# Reading a nanobody interface with a DUF3883 protein

The target is a DUF3883 domain-containing protein from Actinomycetes, possibly a single domain of it.

Target sequence: MSKEQLAGLEALLSAWPGEPEKEEEITVSKSGAGFGTAAQNAVVEAAAMAAVIGFYRGWRYKDVSKDKAGWDITFTHRETRESAKVEVKGVSGSRPIVLLTANELKAARGHSEWTLAVVTRALSDPKVVEYSAAQALASAKPYVFKADLSDL

Starting nanobody: QVQLVESGGGLVQPGGSLRLSCAASGFTISDVAMGWYRQAPGKQRELVARFIFNGPIYYADSVKGRFTISGDNAKNTVYLQMNSLKPEDTAVYYCNANKDPRGSPTSGNAYWGQGTQVTVSS

Every structure and binding outcome here is computed, and none comes from an assay. Numbering is sequential along each chain.

The binder's CDR3 lies against target F55, Y56, R57 and W59 and reaches target H77, E79 and T80. Its CDR2 meets target T115, E130, Y131 and Q135, while binder L47, R50 and Y58 gather around target E82.

Each mutant replaces binder residues in the template, the best design so far.

## The CDR3 tip and its surroundings

Is F53I+R102H a gain or a loss for binding? Binder F53 has no steady contact. R102 rests on target F55, Y56 and W59, hydrogen-bonds to the latter two and forms salt bridges with target E82 and E130.

It is a predicted gain and becomes the template. H102 loses the salt bridges but keeps the aromatic packing and the bond to target W59, and adds one to the target's F55 backbone. I53 makes no steady contact, while CDR2 shifts toward target S112, E113 and S132. The aromatic patch apparently accepts histidine, but neither replacement can be credited alone.

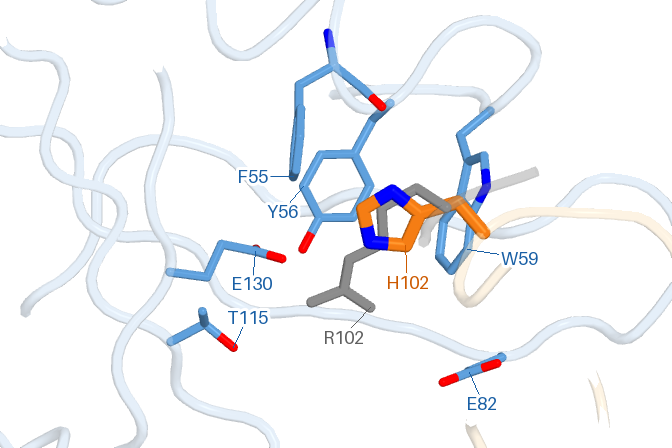
R102H beside target F55, Y56, W59, E82 and E130, with the old side chain gray, the new one orange and target residues blue. Each close-up shows one of several predicted models, with close polar atoms joined by dashes; the text goes by what most predictions agree on, which may be fewer bonds.

Is complex formation favoured by I57Y+Y58N+S104N+P105R? Binder I57 makes backbone bonds with target S112 and E113, Y58 lies against target E82 and S83, S104 hydrogen-bonds to target E79, and P105 touches target T80.

It is strongly disfavoured in the prediction, and the template stays. No reliable binding arrangement emerges, perhaps because both loops are disturbed together.

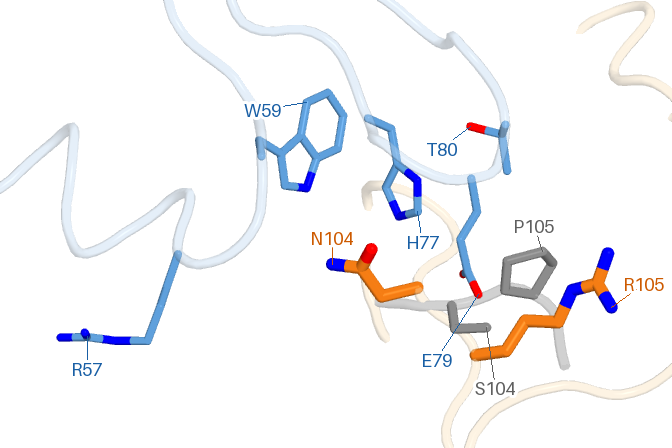
P105R and S104N, overlaid on the template's pose, near target H77, E79 and T80.

Should K99P+H102R+T106N+S107D bind worse than the template? Of these binder residues, only H102 has steady contacts, with target F55, Y56 and W59.

No, it is predicted to bind better and becomes the template. R102 regains its salt bridges with target E82 and E130, and CDR2 returns to target E130, Y131 and Q135. The other new residues make no steady contact. Arginine suits a site with both rings and acids, and P99 may stiffen the loop, but their effects are not separated.

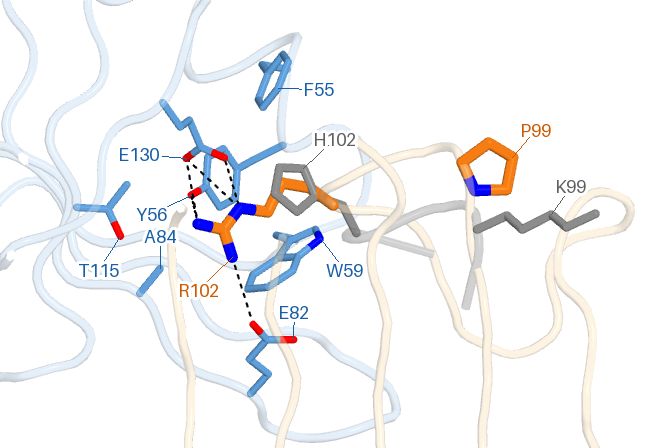
H102R and K99P with target F55, Y56, W59, E82 and E130.

## Where CDR2 and CDR3 meet the target

Would G55H+Y58S compromise the binder's hold? Binder G55 grazes target S132 and Q135, and Y58 rests on target E82 and S83.

Yes, the hold is predicted to weaken greatly, with no convincing pose. Serine cannot cover the surface that tyrosine does, and histidine may strain a turn built around glycine.

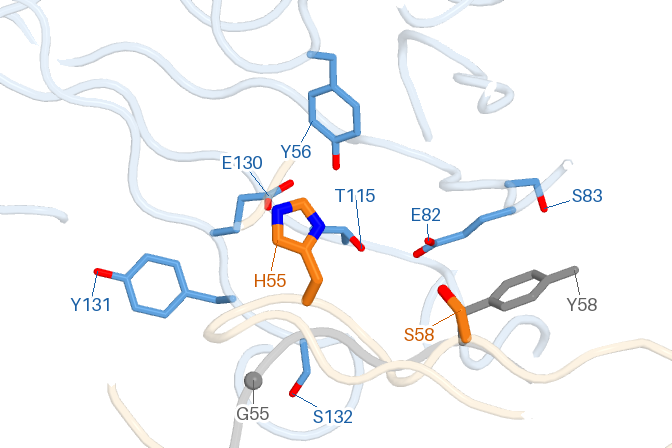
G55H and Y58S, overlaid on the template's pose, near target E82, S83, Y131 and S132.

Does binding gain or lose from G55A+Y58E+D100H+R102I? Besides the same CDR2 sites, this involves binder D100, paired with target R57, and R102, among the target's rings and acids.

The predicted loss is large, and the binder finds no dependable placement. Both CDR3 residues give up the charges behind their salt bridges, and E58 would plausibly repel target E82.

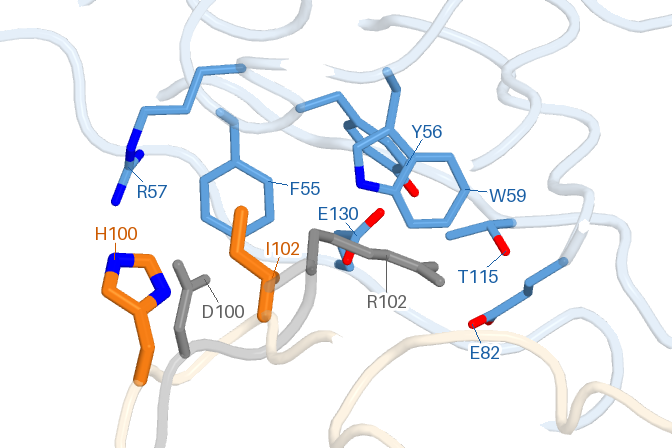
R102I and D100H, overlaid on the template's pose, near target F55, Y56, R57, W59 and E82.

Does Y58W+R102K+G103R+S104R favour or disfavour the complex? Binder Y58 and R102 both contact target E82, G103 brushes target H77, and S104 bonds to target E79.

The complex is heavily disfavoured in the model, and its geometry is uncertain. Lysine keeps the charge but lacks arginine's flat, hydrogen-bonding end, and the new arginines may crowd the loop.

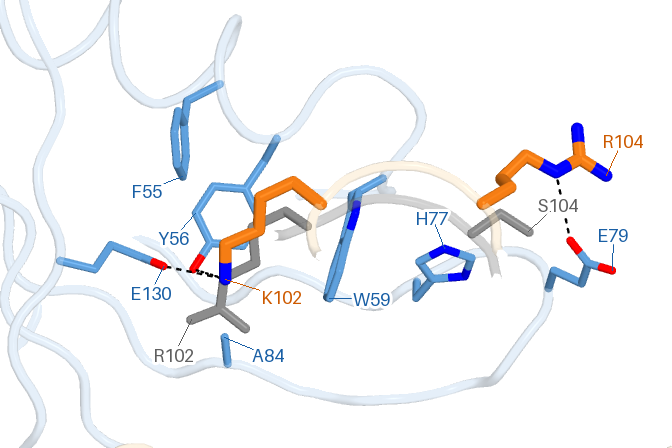
R102K and S104R with target F55, Y56, W59, H77 and E79.

Should G55Y+P56Y bind worse than the template? Binder G55 lightly touches target S132 and Q135, and P56 sits against target T115, E130 and Y131.

Yes, far worse by prediction, despite new contacts. Binder Y55 lies along target E130, Y131 and S132, and binder Y56 reaches target E82, S83, A84, E113 and T115. However, N54 loses its bond to target Q135, and P101 and R102 both leave target F55. The bulky rings seem to shift the binder at CDR3's expense.

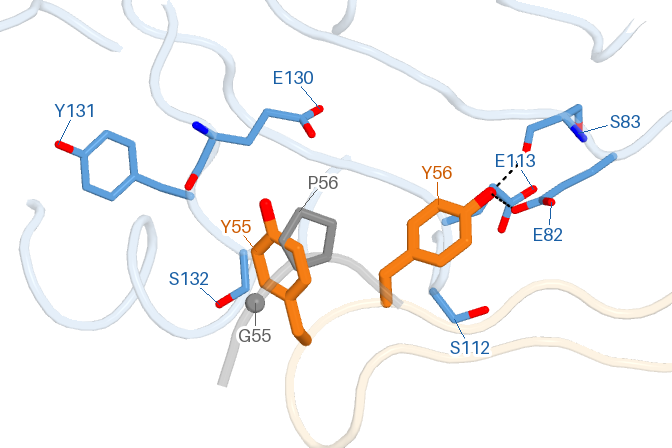
P56Y and G55Y with target E82, S83, E113, E130, Y131 and S132.

Would P101L+R102Q loosen the grip on the target? Binder P101 and R102 share target F55, and R102 also engages target Y56, W59, E82 and E130.

Yes, severely in the prediction, which yields no trustworthy pose. Glutamine cannot form salt bridges, but neither did the tolerated H102. Losing a flat side chain, or the shape imposed by proline, may matter more.

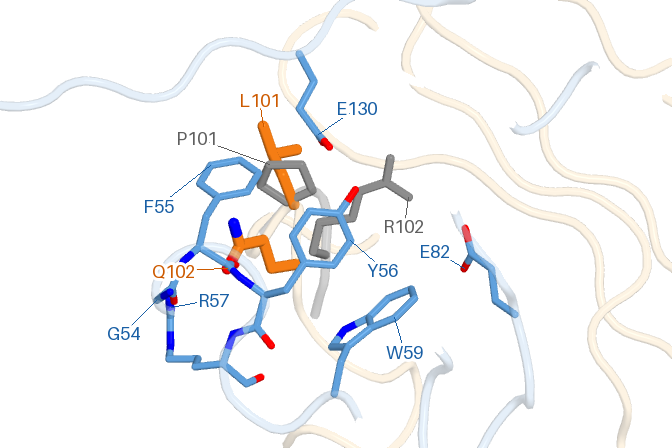
R102Q and P101L, overlaid on the template's pose, near target F55, Y56, W59, E82 and E130.

Is N54S+P101V+S104Y+P105A a gain or a loss? The backbone of binder N54 bonds to target Q135, while P101, S104 and P105 meet target F55, E79 and T80, respectively.

It is a large predicted loss, without a settled pose. Removing both prolines may relax CDR3, and tyrosine may be too bulky for serine's place.

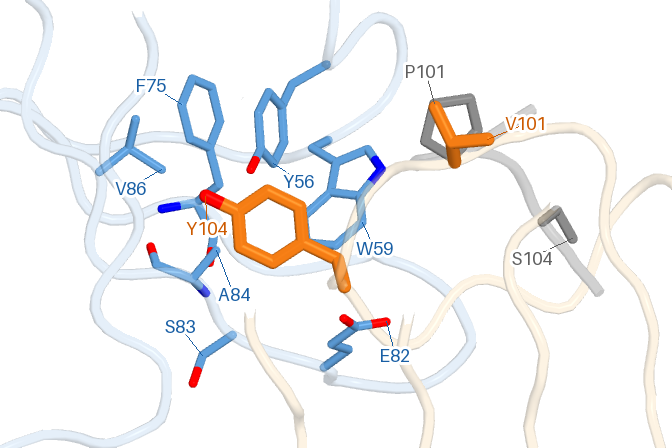
S104Y and P101V, overlaid on the template's pose, with target Y56, W59, F75 and E82.

Is association favoured by N54S+I57K+R102K+S104D? Binder N54 bonds to target Q135, I57 skims target S112 and E113, R102 occupies the aromatic patch, and S104 bonds to target E79.

It is predicted to be strongly disfavoured, with no clear docking arrangement. D104 would bring a negative charge toward target E79, and lysine may again be a poor substitute for arginine.

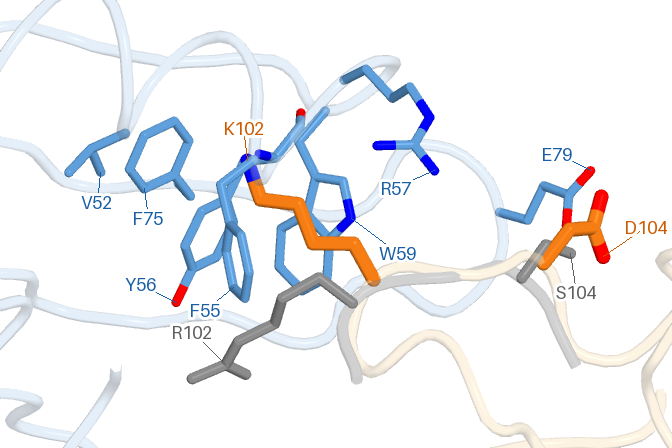
R102K and S104D, overlaid on the template's pose, near target F55, Y56, W59 and E79.

## The strand after the CDR2 turn and the flanks of CDR3

Should G55W+Y58N bind less well than the template? Binder G55 sits at the edge of target S132 and Q135, and Y58 covers target E82 and S83.

Yes, it is expected to bind far less well, and no pose is well supported. As with G55H+Y58S, added bulk in the turn and a lost ring are both plausible causes.

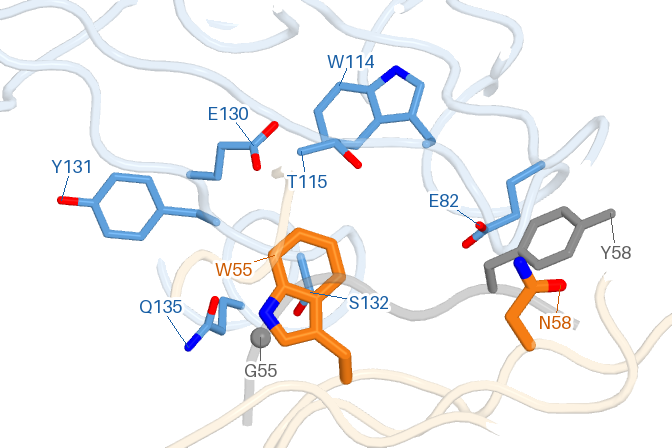
G55W and Y58N with target E82, E130, Y131, S132 and Q135.

Would I57T+D107S compromise the hold? Binder I57 only brushes target S112 and E113, and D107 has no steady partner.

Yes, the predicted hold is weaker, though the drop is not drastic. T57 makes backbone hydrogen bonds to target S112 and E113, and S107 has no steady contact. These contacts do not explain the decline.

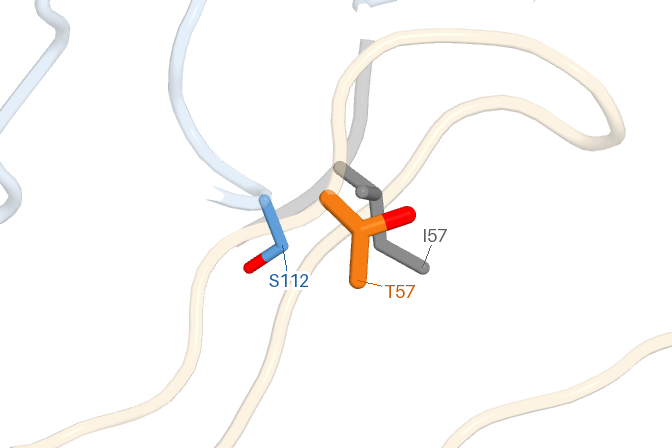
I57T beside target S112.

Is I57N+Y58Q a gain or a loss for binding? Binder I57 borders target S112 and E113, and Y58 leans on target E82 and S83.

The model gives a large loss and cannot place the binder with confidence. Flexible, polar amides probably replace the packing surface and strand preference of isoleucine and tyrosine poorly.

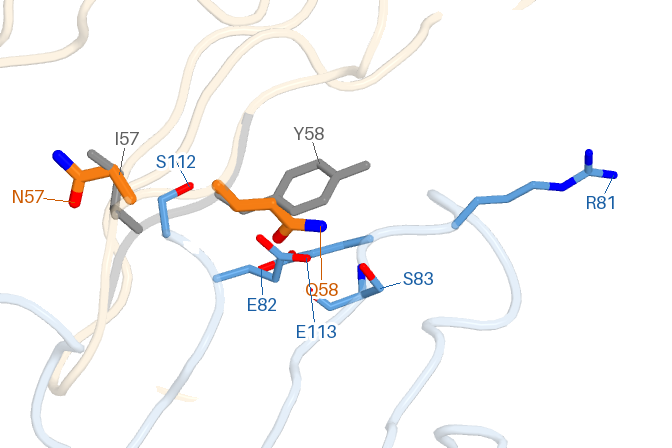
Y58Q and I57N, overlaid on the template's pose, near target E82, S83, S112 and E113.

Is complex formation favoured or disfavoured by Y58F+S104P? Binder Y58 lies on target E82 and S83, and S104 hydrogen-bonds to target E79.

It is strongly disfavoured in the prediction, although a pose remains. F58 keeps tyrosine's packing, but P104 loses the bond to target E79 and merely grazes target H77. CDR2 also slides toward target E113 and S132. Proline is the likelier cause, though the missing tyrosine hydroxyl could contribute.

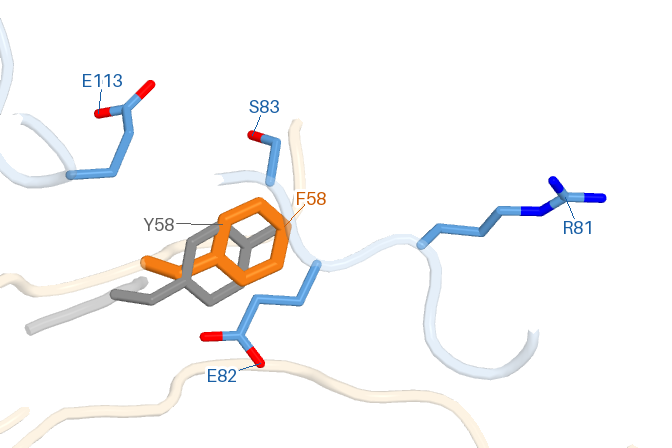
Y58F with target R81, E82, S83 and E113.

Should I52L+P99K+D100Y+S104P bind worse than the template? Binder I52 and P99 have no steady contacts, D100 pairs with target R57, and S104 bonds to target E79.

Yes, it is predicted to bind much worse, with no credible pose. Neither new residue at 100 or 104 can reproduce the old polar interaction, and moving a proline may reshape CDR3.

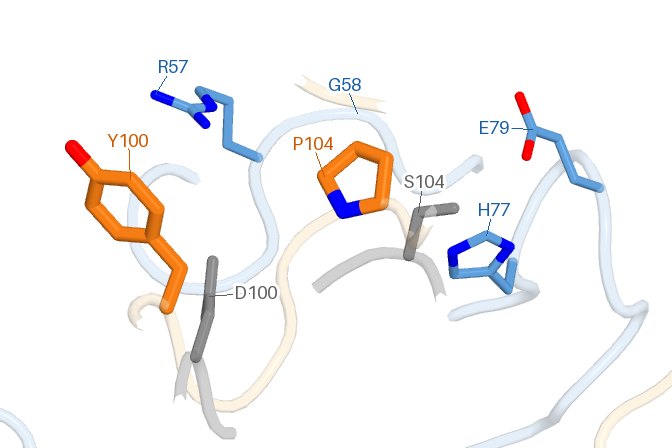
S104P and D100Y with target R57, G58, H77 and E79.

## What the target wants

The best design carries F53I+K99P+T106N+S107D, with R102 restored. It is predicted to bind far better than the start, with moderate confidence in the interface.

Final nanobody: QVQLVESGGGLVQPGGSLRLSCAASGFTISDVAMGWYRQAPGKQRELVARFIINGPIYYADSVKGRFTISGDNAKNTVYLQMNSLKPEDTAVYYCNANPDPRGSPNDGNAYWGQGTQVTVSS

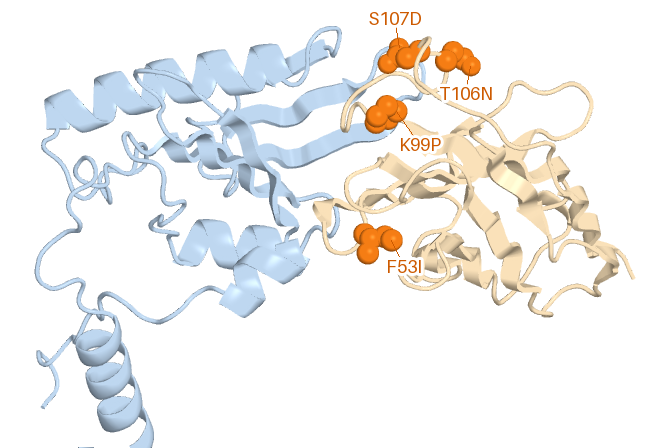
The final complex, with the target pale blue, the binder pale orange and side chains that differ from the start as orange spheres.

None of the retained replacements steadily touches the target, so they may act through loop shape. The contacts largely match the start, with an added salt bridge from binder K64 to target E113. Because replacements always came in groups, preferences at single positions remain inferences.

In CDR3, the predictions favor a flat side chain at binder 102 against target F55, Y56 and W59. Histidine is tolerated, and arginine also pairs with target E82 and E130. Around it they favor an acid at 100 for target R57, a small hydrogen-bond donor at 104 for target E79, and prolines at 101 and 105 against target F55 and T80.

In CDR2, they favor a compact G55 and P56 turn, I57, and tyrosine at 58 over target E82 and S83. Binder L47 and R50 also contact target E82, but were never varied.

The predictions argue against bulk in the CDR2 turn, losing the ring at binder 58, acids facing target E79 or E82, and proline at binder 104. New contacts alone do not signal better predicted binding, especially when CDR3 loses its seat on target F55.